The target was a bacterial acylphosphatase with this sequence: MNQCYIVSGMVQGVGFRYTIFKFVKKYYPDIKGYVKNLPDGTVEICVSGNSERINNLIEEIQRIQFYGYIEDIKEGRTFLSGHYSDFVIEY

The starting design was a 66-residue helical minibinder: SELIEYFKKMVKQIVEDLMEDGDEEEAKIAYRDILHDIAQQSNSEEAEELFKFVEKELLKVFLELQ

Computed backbone of the complex, before any changes:
Amino acid sequence: MNQCYIVSGMVQGVGFRYTIFKFVKKYYPDIKGYVKNLPDGTVEICVSGNSERINNLIEEIQRIQFYGYIEDIKEGRTFLSGHYSDFVIEY
Amino acid sequence: SELIEYFKKMVKQIVEDLMEDGDEEEAKIAYRDILHDIAQQSNSEEAEELFKFVEKELLKVFLELQ
Repeated sequence: MNQCYIVSGMVQGVGFRYTIFKFVKKYYPDIKGYVKNLPDGTVEICVSGNSERINNLIEEIQRIQFYGYIEDIKEGRTFLSGHYSDFVIEY
Repeated sequence: SELIEYFKKMVKQIVEDLMEDGDEEEAKIAYRDILHDIAQQSNSEEAEELFKFVEKELLKVFLELQ
């Protein structure tokens, strides 16, 4: 499965990218891709891996604790381009 | 300001997480990510204060992970 998600809320400048990076590396090391701040103030999370694992990850992210808040998570129209051997923070 | 104190609390939480179960590579990644957030600040005096705070806090992590 290859999917991008757009996260809105108070999600930039609050350690959200690092929180997602750490969570994926710790609990979902099988999922590859990236997390990135977008110019419109949202965060893009693009992932590749097992579809059930990705769905579980996105569900858990909605309840993740950090110094901000999530308003909504939607499937994006972009897709993970290229090959990722790890999950990284992109800039 | 409230935004500065909020930022410092966030940094302290990241430091605590790194001390608990982080490694040197994760600490470098966290440092880079925090610096990127600070660089987006429009107030240069506040940005400089935050840089100094982050350097002090992350020094603790790098000394621990030696």

The site comprised a target helix bearing Arg17, Tyr18, Phe21 and Lys22, the Gly13–Val14–Gly15 loop before it, and the loop residues Tyr67 and Tyr91. The binder's first helix lay against Val14, Gly15, Tyr18 and Tyr67, while its second ran past Phe21 toward Arg17 and Tyr91.

All structures were computed, and each effect reflects a model's rating of the predicted interface, not a measurement. Every candidate was made by swapping residues in the template, the best binder design up to that point.

## Candidate 1: Ala30Val

Ala30, in the binder's second helix, rested against target Tyr18. Swapping it for valine was predicted to weaken binding. The model could not place this candidate confidently, so its contacts were unknown, but a branched side chain may have been too bulky for a space that fitted a methyl group.

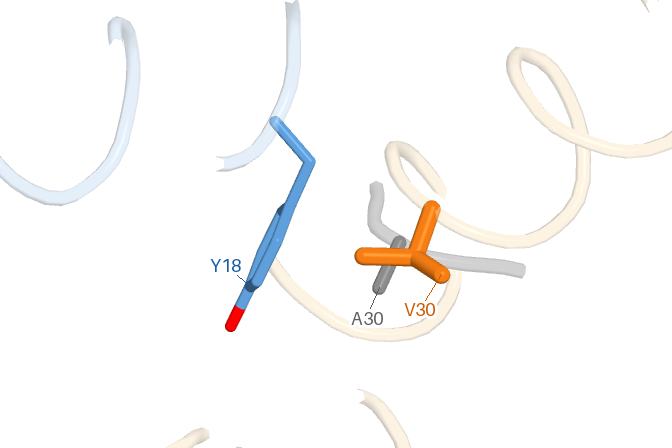
Ala30Val is shown beside target Tyr18, with the old side chain gray, the new one orange and the target residue blue. In every panel, a dashed line is a polar contact in that particular model; only those that persist from model to model count as bonds in the text.

## Candidate 2: Glu26Lys

This swap reversed the charge of Glu26, a second-helix residue that formed a salt bridge with target Lys22. The candidate was predicted to bind worse. No reliable complex emerged, though repulsion between the new lysine and the target's Lys22 was a plausible cause.

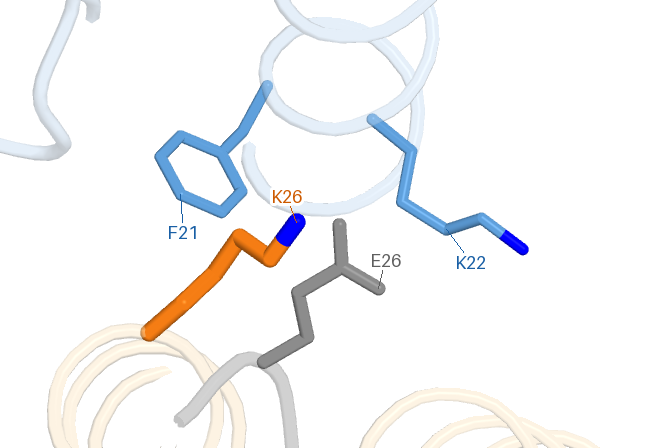
Glu26Lys is shown with target Phe21 and Lys22.

## Candidate 3: Gly22Gln + Arg32Trp

Gly22, in a binder loop, grazed target Lys22, and Arg32 in the second helix leaned on target Tyr91. Together the swaps were predicted to impair binding, and the binder's placement became uncertain. Either the loss of glycine's backbone freedom or the bulk of tryptophan could have been responsible.

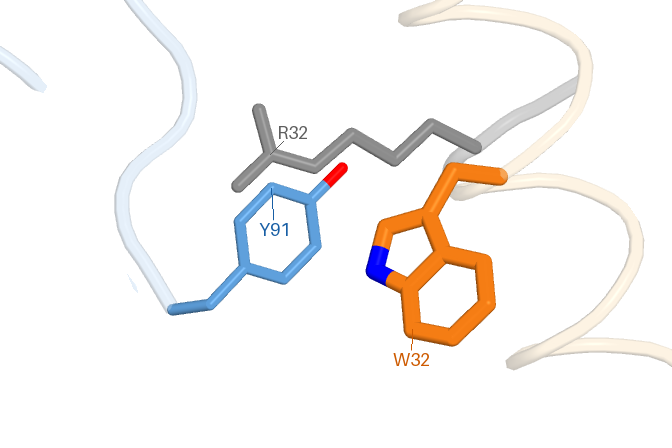
Arg32Trp is shown next to target Tyr91.

## Candidate 4: Lys9Leu

In the binder's first helix, Lys9 lay against target Tyr67. Leucine left predicted binding about the same, and the template was kept. The new residue touched the same ring, suggesting that the hydrocarbon stretch of lysine had already supplied what leucine could offer.

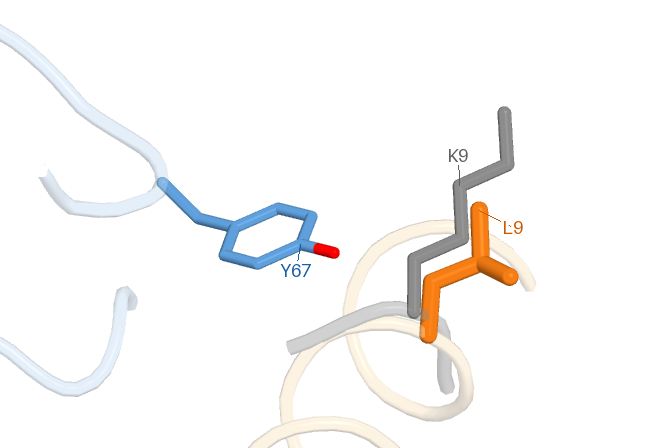
Lys9Leu is shown beside target Tyr67.

## Candidate 5: Asp37Trp

Asp37, in the second helix, sat against target Gly13 and formed a salt bridge with target Arg17. With tryptophan there, the binder was predicted to bind far more weakly. It had no dependable modelled position. The swap removed a negative charge and probably forced a large ring against the target loop.

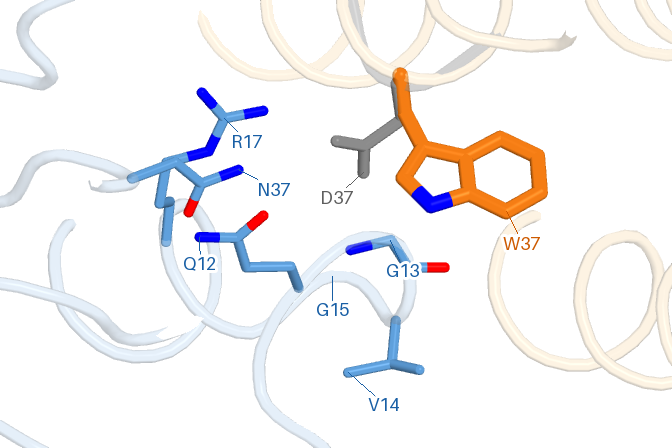
Asp37Trp, laid onto the template's pose, is shown with target Gln12, Gly13, Val14, Gly15, Arg17 and Asn37.

## Candidate 6: Asp37Ser

The same aspartate, neighbor to target Gly13 and Arg17, was changed to serine. Binding was predicted to weaken, and the geometry of the complex was left in doubt. Because serine is small, crowding was an unlikely explanation. The carboxylate itself seemed to matter, presumably as a partner for the arginine.

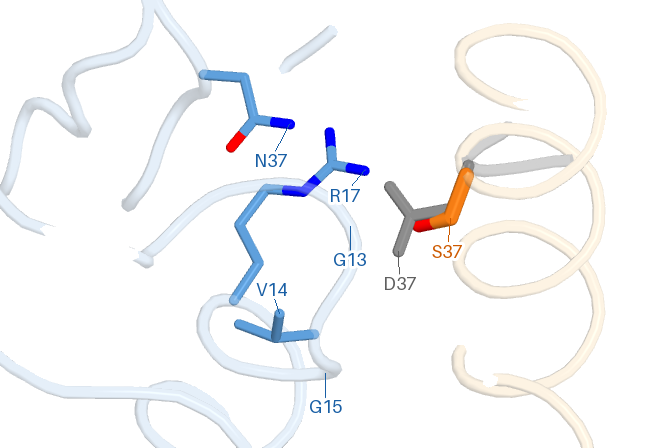
Asp37Ser is shown among target Gly13, Val14, Gly15, Arg17 and Asn37.

## Candidate 7: Arg32Met

Methionine replaced the binder's Arg32, which rested on target Tyr91. The candidate was predicted to bind about as well as the template and was not adopted. Met32 only brushed the tyrosine. Binder Asp33 lost its hydrogen bond to Tyr91 and binder Glu26 its salt bridge to target Lys22, while binder Asp17 gained a backbone hydrogen bond to that lysine. The lost contacts were apparently either minor or offset.

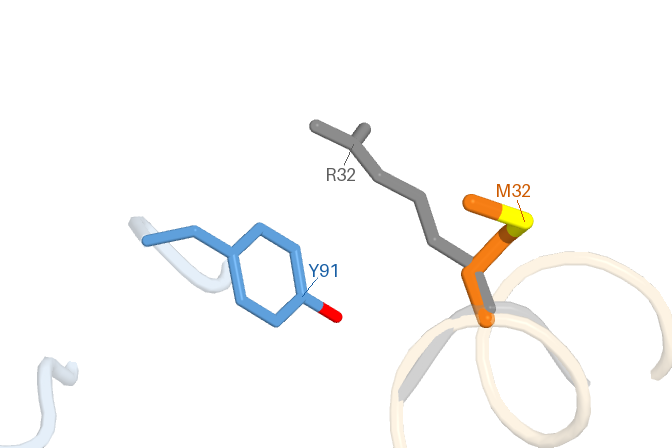
Arg32Met is shown with target Tyr91.

## Candidate 8: Asp21Glu

From a binder loop, Asp21 formed salt bridges with target Lys22 and Lys26. Lengthening it to glutamate made little difference to predicted binding, so the template stood. Glu21 paired with Lys22 alone, and binder Phe7 came into contact with target Gly13. The exact reach of this acid seemed unimportant.

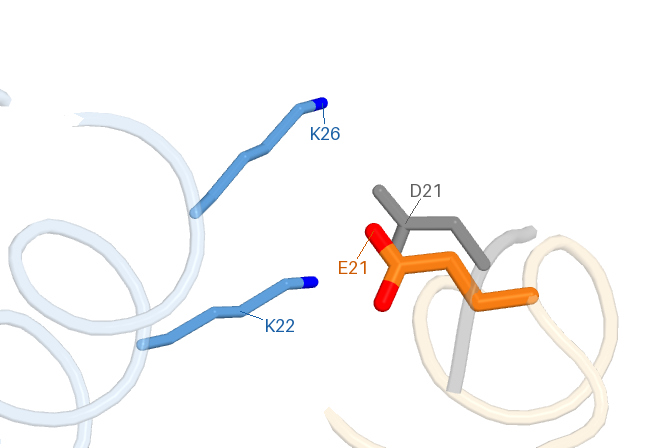
Asp21Glu is shown with target Lys22 and Lys26.

## Candidate 9: Gln13Leu + His36Met

Gln13 in the first helix touched target Tyr67, while His36 in the second hydrogen-bonded to target Arg17 and lay against Tyr91. The pair of swaps was predicted to impair binding. Both replaced polar groups with nonpolar ones, but without a trustworthy model of the complex, contacts could not explain the loss or assign it to either.

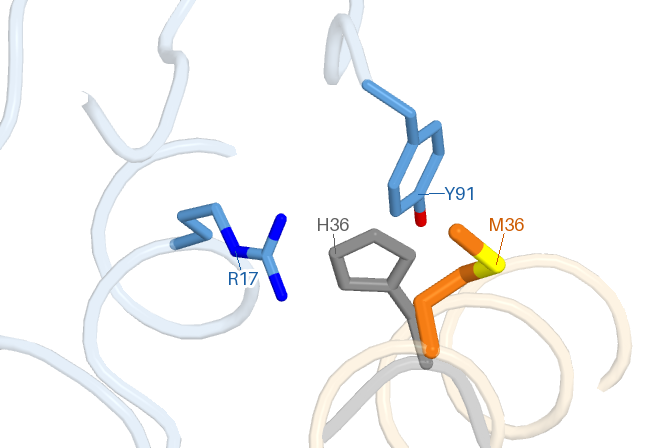
His36Met is shown with target Arg17 and Tyr91.

## Candidate 10: Tyr6Gln + Glu26Leu

Tyr6, in the first helix, made glancing contact with target Tyr67, and binder Glu26 paired with target Lys22. This candidate was predicted to bind far more tightly and became the template.

Leu26 nestled against target Tyr18, Phe21 and Lys22, and binder Asp17 picked up a salt bridge to that lysine. Gln6 merely skimmed target Met10 and Tyr67. The likeliest reading was that leucine covered an aromatic patch while another acid satisfied the nearby charge, although neither swap was tested alone.

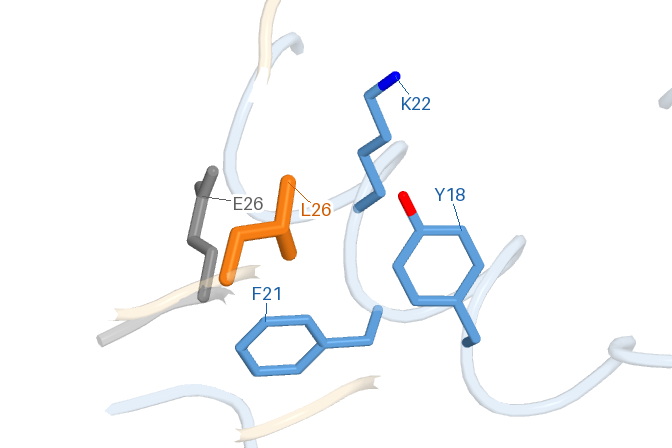
Glu26Leu is shown with target Tyr18, Phe21 and Lys22.

## Candidate 11: Leu18Phe + Ala30Val

Both binder residues met target Tyr18, Leu18 lightly from the first helix and Ala30 more closely from the second. Enlarging them was predicted to weaken binding greatly, and no credible arrangement of the complex was found. Crowding around the tyrosine would agree with the earlier result for Ala30Val, though phenylalanine's share was unknown.

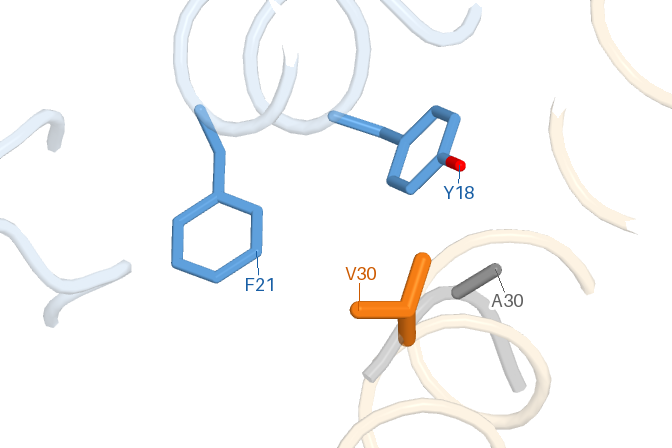
Ala30Val is shown with target Tyr18 and Phe21.

## Candidate 12: Asp33Ser

Asp33, in the second helix, touched target Arg17 and Ile89, formed a salt bridge with the arginine, and made side-chain and backbone hydrogen bonds to target Tyr91. Serine was predicted to improve binding, and the swap was carried forward.

Ser33 kept only the backbone bond to Tyr91. Binder Asp37, however, gained a hydrogen bond to the backbone of target Gly15, and binder Gln40 bonded to target Gln12 and Asn37. Meanwhile binder Gln13 eased away from target Tyr67, and binder Asp17 and Asp21 lost their bridges to Lys22. The smaller residue may have let the helix settle toward the target loop, a shift apparently worth more than the contacts surrendered.

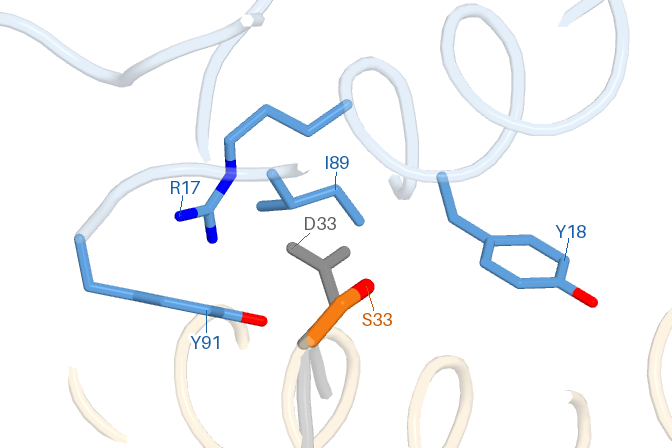
Asp33Ser is shown with target Arg17, Tyr18, Ile89 and Tyr91.

## Candidate 13: Gln40Glu

Farther along the second helix, Gln40 hydrogen-bonded to target Gln12 and Asn37. The glutamate candidate was predicted to bind better and took over as the template.

Glu40 retained the bond to Asn37 and formed a salt bridge with target Arg17. Binder His36 lost contact with that arginine, and binder Gln41 came to rest on target Gly13. Since glutamate and glutamine are similar in shape, the gain probably came from offering Arg17 a charged partner.

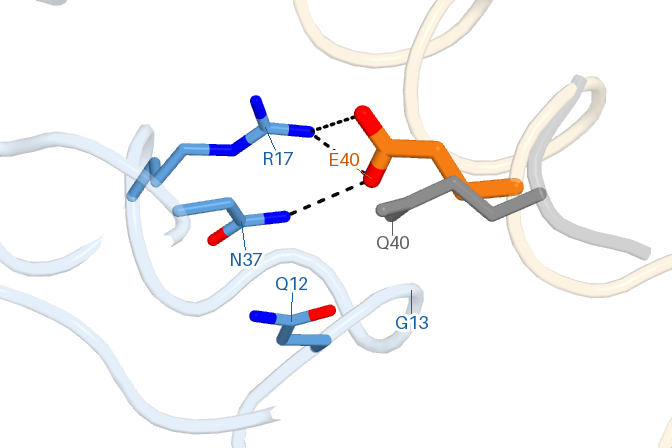
Gln40Glu is shown with target Gln12, Gly13, Arg17 and Asn37.

## Candidate 14: Met10Tyr + Arg32Val

The binder's Met10, in the first helix, fitted against target Val14, Gly15 and Tyr67, and its Arg32 lay on target Tyr91. The candidate was predicted to bind far worse. Both new residues touched the same partners as before, so the contacts did not explain the result. A rigid ring may have suited the loop less well than flexible methionine, or valine may have destabilized the helix.

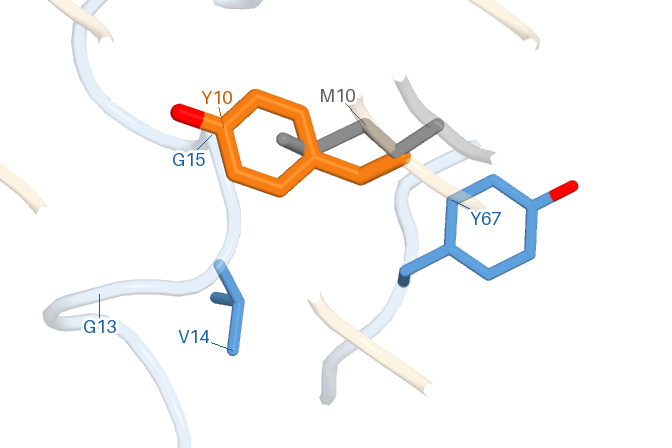
Met10Tyr is shown with target Gly13, Val14, Gly15 and Tyr67.

## Candidate 15: Gln13Lys

By this stage binder Gln13 only just reached target Tyr67. Predicted binding was essentially unchanged with lysine, and the swap was not retained. Lys13 made equally faint contact, as might be expected of a long polar residue at the rim of an interface.

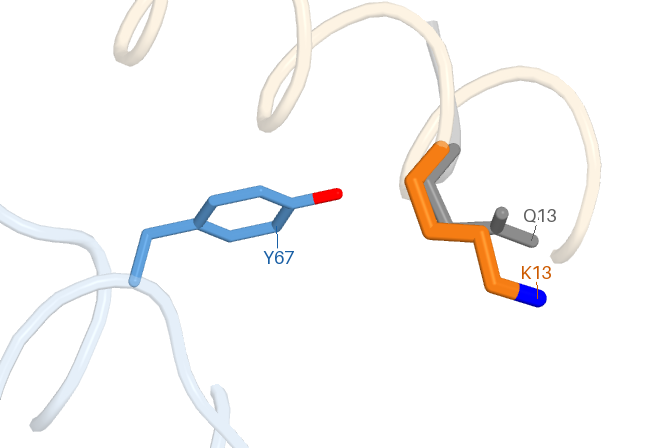
Gln13Lys is shown near target Tyr67.

## Candidate 16: Gln41Ser + Ser44Pro + Glu64Ala

Gln41 in the second helix touched target Gly13, whereas Ser44 and Glu64 in the third had no consistent target contact. The combination was predicted to strengthen binding, and all three swaps entered the template.

Ser41 scarcely reached Gly13, and Pro44 and Ala64 still lacked steady partners, so no new contact accounted for the gain. Relief of crowding near the loop, or stiffening of the third helix's start by proline, remained conjecture.

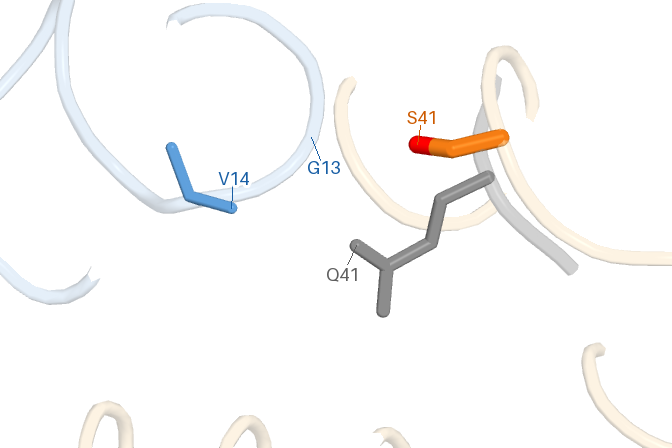
Gln41Ser is shown with target Gly13 and Val14.

## Candidate 17: Gln6Met + Ile14Val + His36Trp

Binder Gln6 now lay against target Tyr67 and hydrogen-bonded to its backbone, while binder Ile14 and His36 touched target Tyr18 and Tyr91, respectively. The swaps were predicted to leave binding much as it was, and none was kept. Met6 contacted target Met10 and Tyr67 without the hydrogen bond, and the other new residues held the same tyrosines as their predecessors. These positions may have been tolerant, or opposing effects may have cancelled.

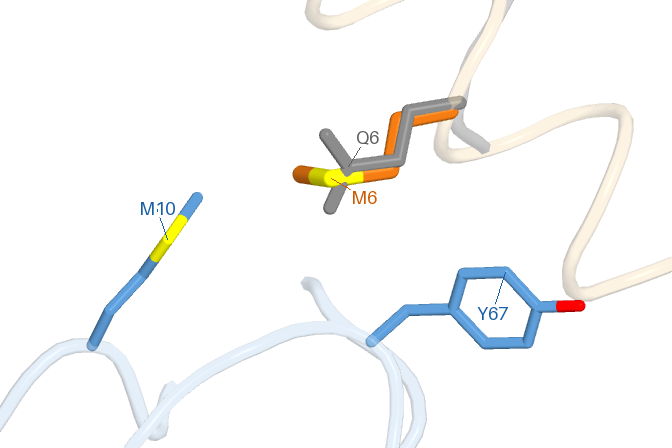
Gln6Met is shown with target Met10 and Tyr67.

## Candidate 18: Leu26Asp + Asp37Leu

Binder Leu26 covered target Tyr18 and Phe21, while binder Asp37 engaged target Gly13, the Gly15 backbone and Arg17. Exchanging the two residues was predicted to impair binding severely, and the model settled on no convincing complex. Overall composition was unchanged, so the likely fault was local: a charge facing aromatic rings, a hydrocarbon facing arginine and backbone, or both.

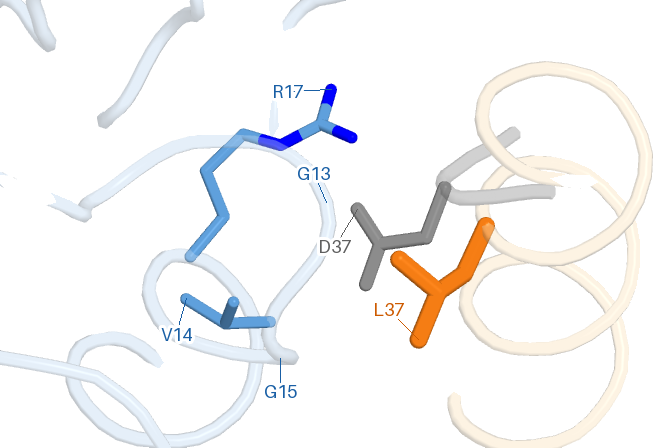
Asp37Leu is shown with target Gly13, Val14, Gly15 and Arg17.

## The final design and the target's preferences

Candidate 16 was the best design overall, carrying Tyr6Gln + Glu26Leu + Asp33Ser + Gln40Glu + Gln41Ser + Ser44Pro + Glu64Ala. It was predicted to bind far better than the starting design, through a confidently modelled interface.

Its sequence was: SELIEQFKKMVKQIVEDLMEDGDEELAKIAYRSILHDIAESSNPEEAEELFKFVEKELLKVFLALQ

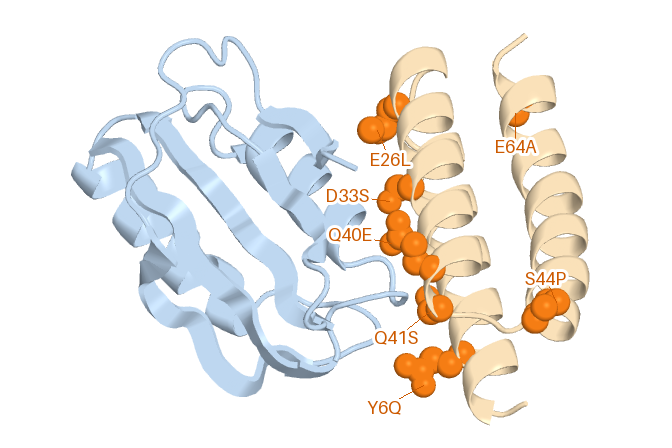
The final complex is shown with the target pale blue, the binder pale orange and the side chains that differ from the start as orange spheres.

The predictions favored acidic binder residues around target Arg17. Asp37 paired with the arginine and bonded to the Gly15 backbone, and every candidate that replaced it was predicted to bind more weakly. Glu40 linked the same arginine to target Asn37. Placement mattered, however, since at binder position 33 a small, neutral serine was preferred to aspartate despite the acid's salt bridge.

Over target Tyr18 and Phe21, the predictions favored a nonpolar surface, supplied by binder Ile14, Leu26, Ile29 and a small Ala30, with Asp17 alongside to meet target Lys22. The flexible binder Met10 covered target Val14, Gly15 and Tyr67, although the evidence for both Met10 and Leu26 came from combined swaps. Binder positions 9, 13, 21 and 32 each tolerated a single swap with little predicted effect.

The changes to avoid, by these predictions, were added bulk at binder position 30, a charge at position 26, loss of the carboxylate at position 37 and, less certainly, an aromatic ring at position 10 or valine at position 32.